The nanobody covers a largely helical surface of FlgN from Sporomusa, where charged side chains surround a nonpolar strip of alanine, valine, leucine and isoleucine. All structures and outcomes here come from computer prediction and have not been tested by experiment.

Target sequence: MGQGEDARSCLQRKLEILEEIAAKTETLCRFIPDRKMTGIGRVLRERNVLIDALAAVNAELTGTLAWKSVPDIEPLRQEAAGKQRQILERSRQVLQQAIEEKACIAAELKKSRVHRQVRNQYVTPYKSMLPGCRFNKKG

Starting nanobody: QVQLQESGGGLVQAGGSLRLSCVASGRTISTDTMVWFRQAPGKERKFVAAIRDDTAAYAESVKGRFTISRDNAKNTVHLQMNSLKPEDTAVYYCHSFESGSGRLYWGKGTQVTVSS

The predicted pose of the binder on its target:
Amino acid sequence: MGQGEDARSCLQRKLEILEEIAAKTETLCRFIPDRKMTGIGRVLRERNVLIDALAAVNAELTGTLAWKSVPDIEPLRQEAAGKQRQILERSRQVLQQAIEEKACIAAELKKSRVHRQVRNQYVTPYKSMLPGCRFNKKG
Amino acid sequence: QVQLQESGGGLVQAGGSLRLSCVASGRTISTDTMVWFRQAPGKERKFVAAIRDDTAAYAESVKGRFTISRDNAKNTVHLQMNSLKPEDTAVYYCHSFESGSGRLYWGKGTQVTVSS
């Protein structure tokens, strides 16, 4: 038994939760190049809680037949769907950025260990095979 | 039957504090995502805070002023509200979401009124 909202109100709540997820995603985008690792972890966990809240709203929308007869509901449905697609695409971009940054960190750590070992015998420049790692070349 | 019961609302002056509680009966909520929403008169129900396990997330309008927490031994979620403002005036609703089953539950709400 649904408690408390017609479909219009539920879709507006969905849009609000999507805005909160977007804000957390942009915070991740700012934290990643600065390597604020504690903050990145916290924001990811906060974002996951908001994703659960979004899932609850989506389940509520799926479970109600009343939204199909609400006048002029289709523009709001399309707005929410569009916003969700935008956030999903932005999330992929930010996740890819984090993967590239993590690979750069791992490569630097590996290079540091290899440099110490090679310094005892000889020095050989190690050409990076990790695509997208460029932060050490900023002039 | 699963029931969520909010308590702790009331009238408070701006700058004051209130602590809301949501006690669940009929099921254990320790693995749910628990959410507080609020609804001001004539407005839509808005997100306030959510918690799963020990991780909390907040709407920007309340971040730094409100703290959500859970007490699994008492099957209860709390919302500590500090530095209250007149715009915090609303009915506050407790909501649970069981991610595996997709089941969701609402409380009846508790009124918070912040006077200037």

Both chains are numbered sequentially, without an antibody numbering scheme, and every mutation is in the binder.

The binder's framework supplies much of the starting interface: Phe37 and Trp106 lie against target Arg13, and Phe47 against target Ile17 and Leu50. The binding loops, CDR1 to CDR3, run along the target helix spanning Arg45 to Glu60. Each candidate is built on and compared with the reference, the best design so far.

## Candidate 1: CDR2 and CDR3

R52G, Y58F and L104V together give a predicted loss. In the reference, binder Arg52 forms a salt bridge with target Asp52, Tyr58 grazes target Glu20, and Leu104 rests on target Ala56 and Glu60. Glycine cannot make that bridge, and valine has less reach than leucine. The candidate has no reliable bound position, so the cause is uncertain.

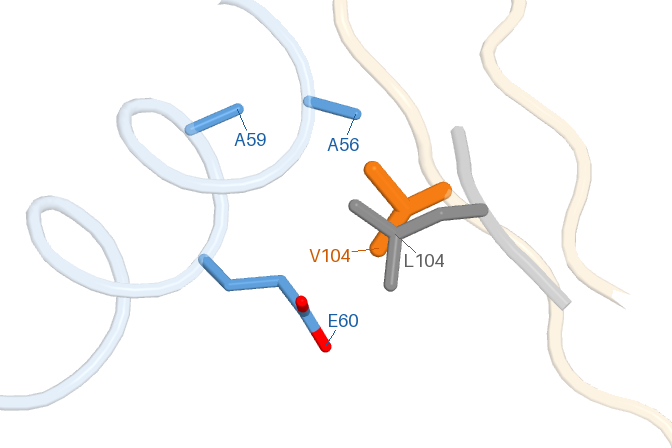
L104V near target Ala56, Ala59 and Glu60, with the old side chain gray, the new one orange and target residues blue. In every panel, a dashed line is a polar contact in that particular model; the discussion ignores those that don't recur across predictions.

## Candidate 2: an aromatic ring in CDR2

R52F is predicted to weaken binding greatly. Phenylalanine offers neither charge nor a hydrogen-bond donor to target Asp52, and the complex can no longer be modelled with confidence. This single mutation suggests that the carboxylate needs a polar partner.

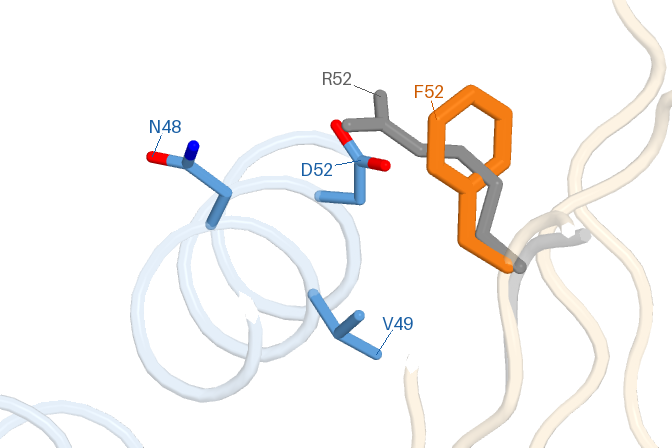
R52F, laid onto the earlier design's pose, near target Asn48, Val49 and Asp52.

## Candidate 3: two rings in CDR2

Pairing R52F with A59Y brings a large predicted loss. Binder Ala59 only brushes target Glu20, and the tyrosine's contacts are unknown because the docking is uncertain. R52F alone could account for the result.

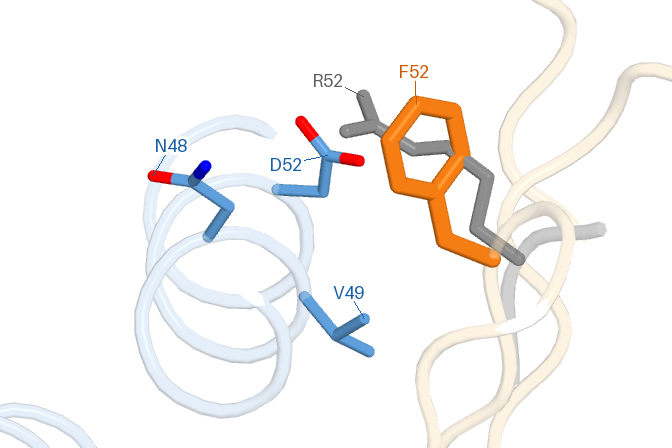
R52F, overlaid on the earlier pose, beside target Asn48, Val49 and Asp52.

## Candidate 4: hydroxyls and a leucine

Y58F, F97Y and G102L leave predicted binding about the same. In CDR3, Tyr97 covers target Ala55 and Ala56 as phenylalanine does, and Leu102 turns a glancing contact with target Ala59 into firm packing. Binder Phe58 still grazes target Glu20, which Phe47 now leans on, while Arg52 loses its packing against target Asp52. These shifts may offset one another.

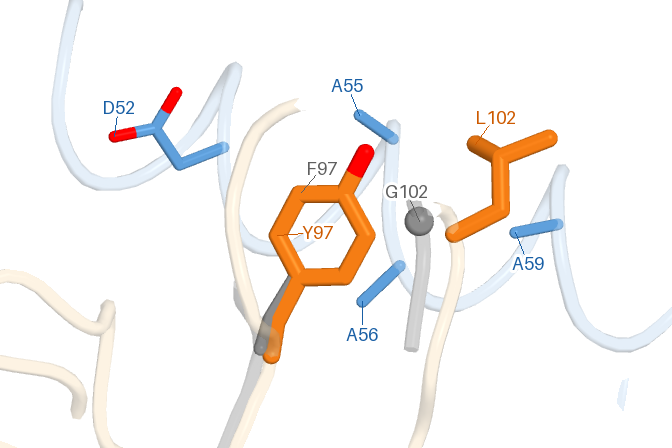
F97Y and G102L with target Asp52, Ala55, Ala56 and Ala59.

## Candidate 5: neighbors in CDR2

A predicted loss follows I51T and R52Y. Binder Ile51 has only a marginal contact with target Val49, whereas Arg52 holds the salt bridge to target Asp52. Tyrosine can donate a hydrogen bond but lacks the positive charge, a plausible cause that the unresolved placement leaves unconfirmed.

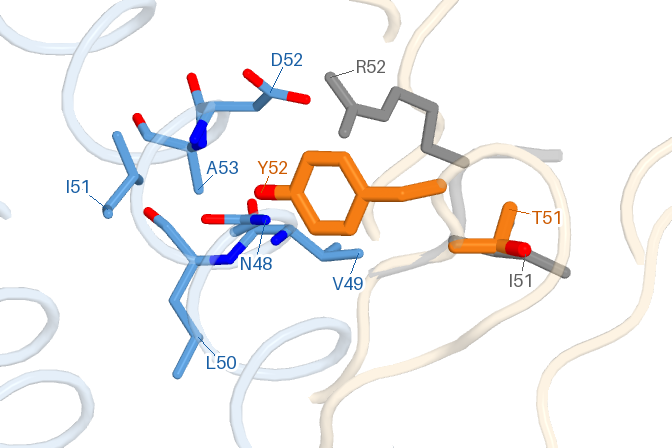
R52Y and I51T, laid onto the earlier pose, near target Val49, Leu50 and Asp52.

## Candidate 6: bulk and charge in CDR2

T55W with A56D is predicted to weaken binding sharply. Binder Thr55 fits against target Arg45, Glu46 and Val49, and binder Ala56 skims that same glutamate. Tryptophan may crowd the site and aspartate may repel Glu46, but no dependable structure emerges to distinguish these explanations.

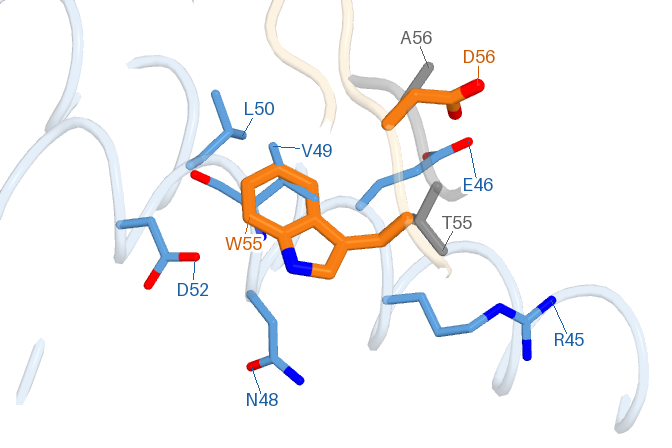
T55W and A56D, overlaid on the earlier pose, near target Arg45, Glu46 and Val49.

## Candidate 7: an amide and a ring

The combination of R52N and A56Y is a predicted loss. Asparagine gives up the charge pairing with target Asp52, while tyrosine adds bulk where binder Ala56 just reaches target Glu46. Either could contribute, and the binder's position is too uncertain to show new contacts.

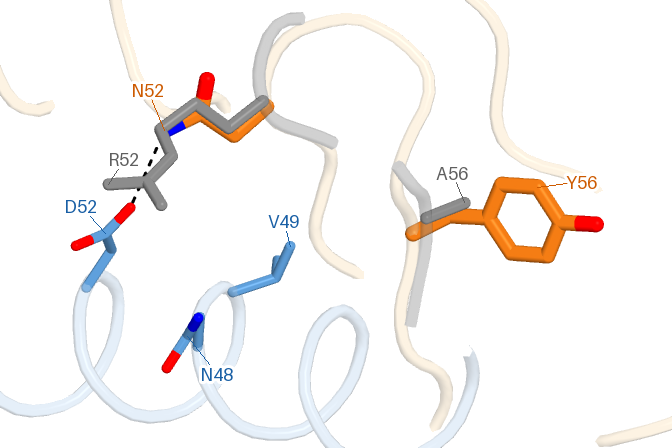
R52N and A56Y, with target Asn48, Val49 and Asp52.

## Candidate 8: glycine and tyrosine

With A59G and F97Y, predicted binding is essentially unchanged. Binder Gly59 stays at the fringe of target Glu20, and Tyr97 again lies over target Ala55 and Ala56. The ring appears to do the work at position 97, with little contribution from the hydroxyl.

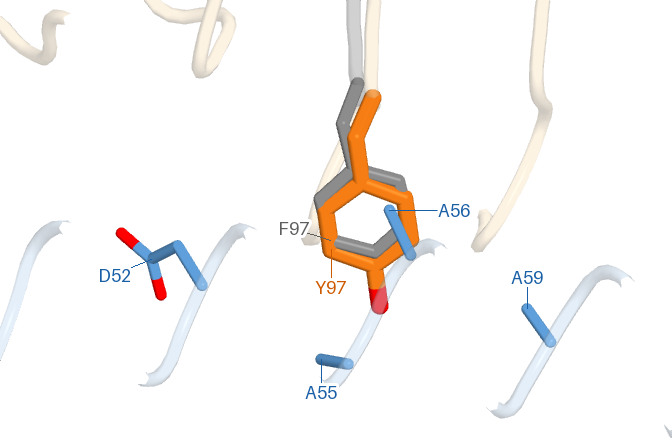
F97Y near target Asp52, Ala55, Ala56 and Ala59.

## Candidate 9: polar side chains in CDR3

S99K and L104N yield a predicted gain and become the reference. Binder Ser99 has no stable contact, but the longer, positive Lys99 forms a salt bridge with target Asp52. Asn104 gives up leucine's packing on target Ala56 and Glu60, only skimming them and Ala59. The new bridge is the likelier benefit, although neither mutation is tested alone.

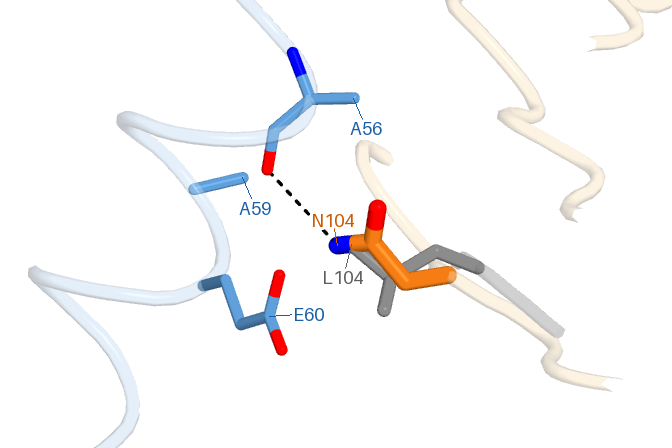
L104N beside target Ala56, Ala59 and Glu60.

## Candidate 10: an amide, a ring and an acid

R52Q, Y58W and N104D produce a large predicted loss. Binder Gln52 lacks arginine's charge for target Asp52, Trp58 enlarges a peripheral residue near target Glu20, and Asp104 brings negative charge toward target Glu60. Poorer charge matching is a reasonable inference, though no trustworthy complex is obtained.

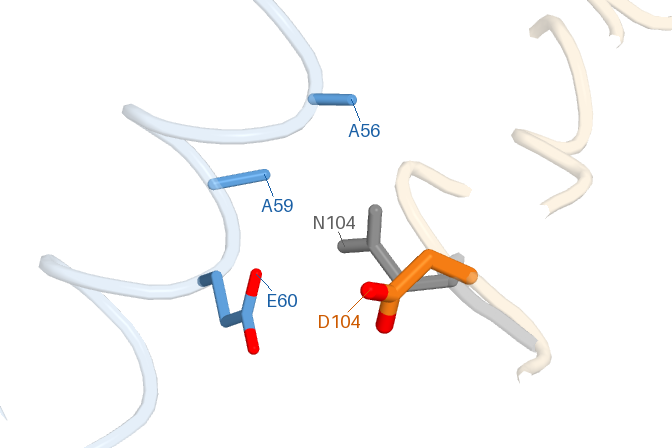
N104D, laid onto the earlier pose, near target Ala56, Ala59 and Glu60.

## Candidate 11: CDR1 and CDR2

T33D and Y58L are predicted to weaken binding severely. Binder Thr33 both touches and hydrogen-bonds to target Asp52, so an aspartate here would set one carboxylate against another. That seems more damaging than altering the slight contact of binder Tyr58 with target Glu20, but the docking is again unresolved.

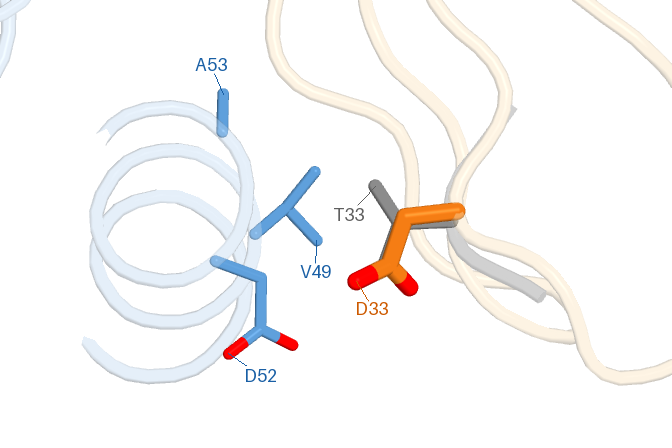
T33D near target Val49, Asp52 and Ala53.

## Candidate 12: two tyrosines and a valine

R52Y, T55V and H95Y amount to a predicted loss. Binder Tyr52 only grazes target Val49 and Asp52, leaving arginine's salt bridge unreplaced. Val55 keeps the contacts of the similarly shaped threonine, and Tyr95 in CDR3 presses on target Ala56, which histidine only brushes. The added packing apparently does not repay the lost polar interaction.

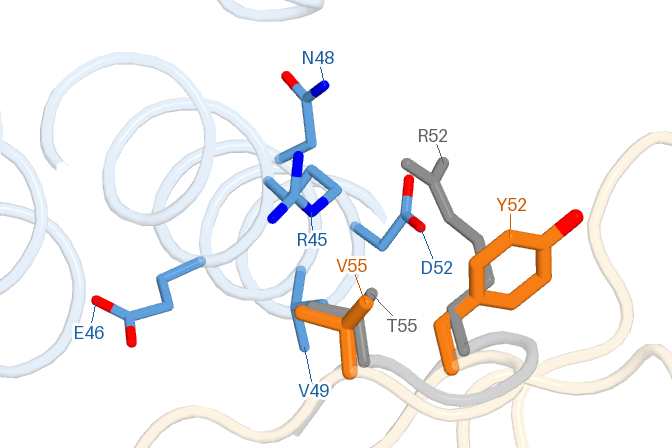
T55V and R52Y with target Arg45, Glu46, Val49 and Asp52.

## Candidate 13: an amide in CDR3

On its own, F97Q is predicted to weaken binding. Glutamine still touches target Ala55 and Ala56, but the salt bridge from binder Lys99 to target Asp52 disappears. A rigid ring probably suits the alanine methyl groups better than a flexible amide, and may also help position the loop.

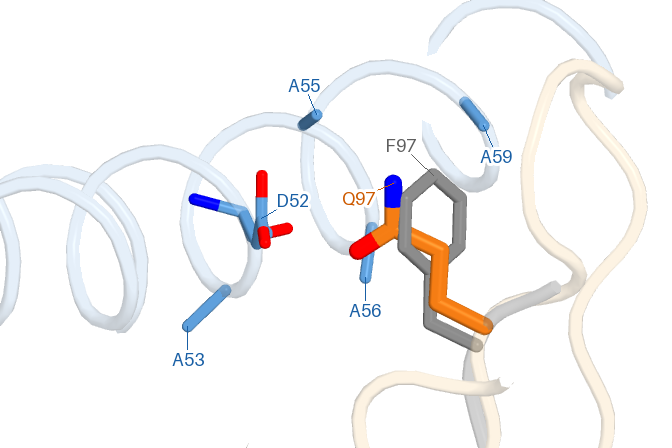
F97Q near target Asp52, Ala55 and Ala56.

## Candidate 14: two arginines in CDR3

A predicted gain comes with G102R and N104R, and both enter the reference. Binder Arg102 lies against target Ala59, which glycine scarcely reaches. Arg104 firms up asparagine's light contacts with target Ala59 and Glu60 and hydrogen-bonds to the Ala59 backbone. Long, positive side chains plausibly suit this acidic helix, although neither forms a salt bridge.

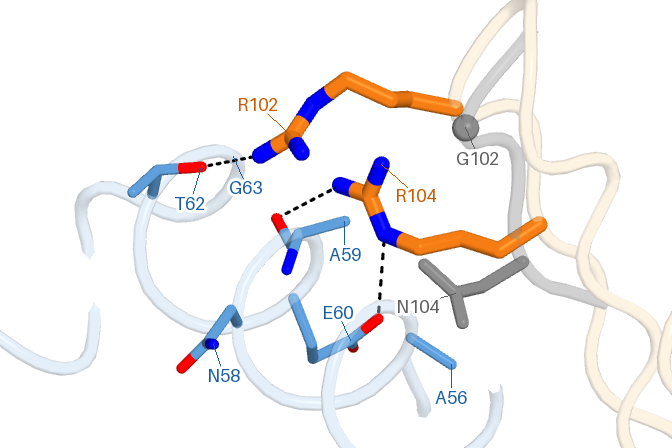
N104R and G102R with target Ala56, Ala59 and Glu60.

## Candidate 15: charged residues in CDR3

K99R together with R102E gives a predicted loss. Binder Arg99 touches target Asp52 without reproducing lysine's salt bridge, so the same charge need not give the same interaction. Glu102 retains little contact with target Ala59, and Arg104 slips off target Glu60. Binder Phe97 gains contact with target Asp52, apparently too little to compensate.

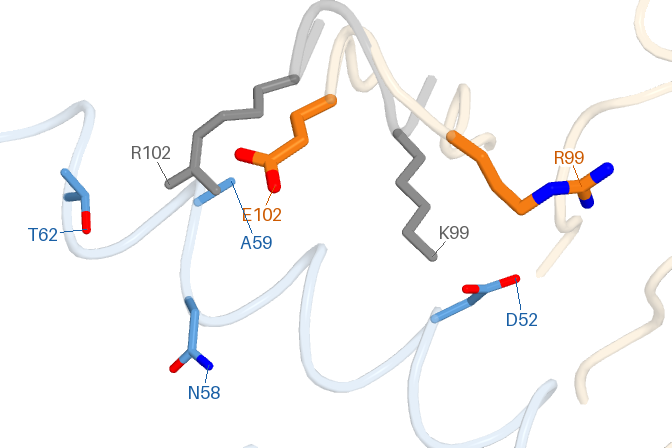
R102E and K99R near target Asp52, Asn58, Ala59 and Thr62.

## Candidate 16: shorter side chains

R52N, D53G and R104N are predicted to strengthen binding, and all three carry forward. Binder Asn52 replaces the salt bridge to target Asp52 with a hydrogen bond. Asn104 trades arginine's contacts with target Ala59 and Glu60 for a hydrogen bond to the backbone of target Ala56. Position 53 makes no lasting contact before or after.

The contacts do not fully explain the gain. Unlike candidate 7, this design has Lys99 to supply positive charge, and D53G removes a negative charge from CDR2. Both may make Arg52 dispensable.

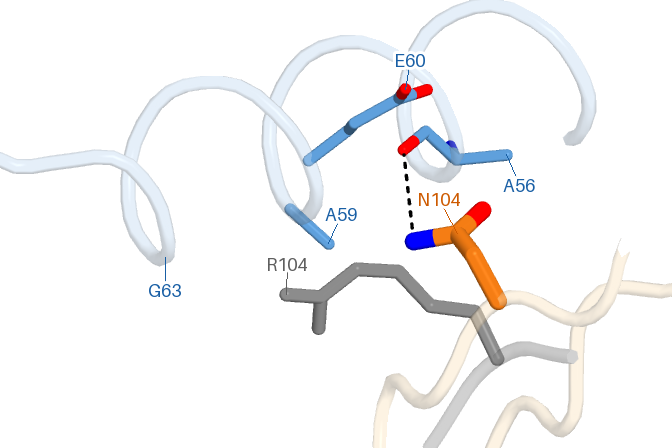
R104N beside target Ala56, Ala59 and Glu60.

## Candidate 17: one more carbon in CDR1

V35I alone delivers a predicted gain and joins the reference. Valine hardly reaches target Ala53, whereas isoleucine sits against it, probably filling a small nonpolar gap. Elsewhere, binder Ala57 meets target Glu46 and Asn104 meets target Glu60. Binder Lys63 also approaches the like-charged target Arg42, but any cost appears to be outweighed.

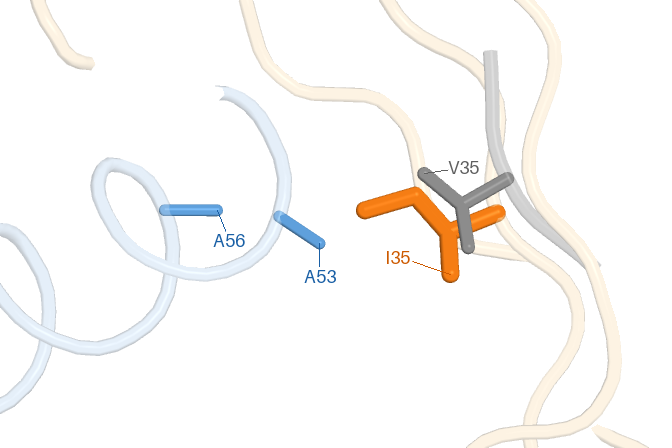
V35I with target Ala53 and Ala56.

## Candidate 18: all three loops

T33N, I51V and R102F bring a large predicted loss. Binder Asn33 still touches target Asp52, but its hydrogen bond goes to the backbone of target Val49 instead. Val51 remains marginal, and Phe102 loses most of arginine's contact with target Ala59. The redirected bond and the reduced contact are both plausible causes.

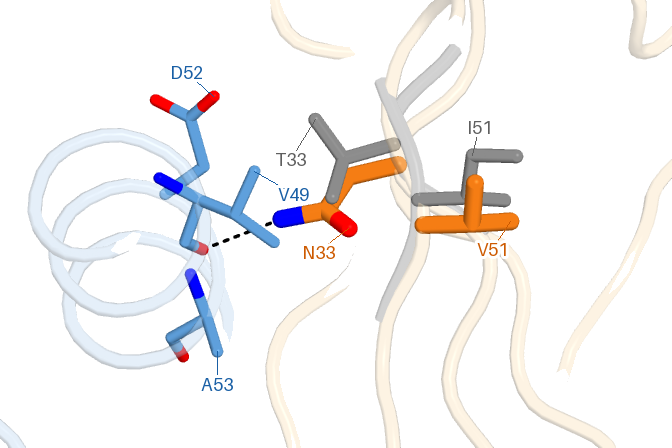
T33N and I51V near target Val49, Asp52 and Ala53.

## What the target wants

The best design is candidate 17, which carries V35I, R52N, D53G, S99K, G102R and L104N. It has a confidently modelled interface and a large predicted gain over the start.

Final sequence: QVQLQESGGGLVQAGGSLRLSCVASGRTISTDTMIWFRQAPGKERKFVAAINGDTAAYAESVKGRFTISRDNAKNTVHLQMNSLKPEDTAVYYCHSFEKGSRRNYWGKGTQVTVSS

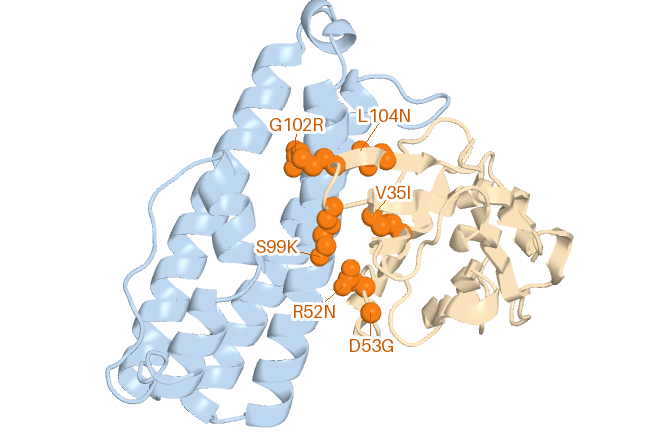
The final complex, with the target pale blue, the binder pale orange and side chains that differ from the start as orange spheres.

The predictions favor polar partners for target Asp52: a hydrogen bond from binder Thr33 and a salt bridge from Lys99. Binder position 52 appears to need arginine in the starting design, but accepts asparagine alongside Lys99 and Gly53, although its hydrogen bond is not among the final design's main contacts.

The target's alanines favor close packing, with binder Ile35 on Ala53, phenylalanine or tyrosine at position 97 over Ala55 and Ala56, and Arg102 along Ala59. Binder position 104 does well with a hydrogen-bond donor that reaches the target backbone, whether asparagine or arginine. Compact binder residues, Thr55 and Ala57, fit around target Val49. The framework contacts of Phe37, Phe47 and Trp106 remain in the final design, though no mutation tests them.

The predictions discourage an aromatic ring at binder position 52 and glutamine at 97. They also caution against bulk at 55 and 56 and acidic residues at 33, 56, 102 and 104, though these appear only in combinations, so their individual costs remain inferences.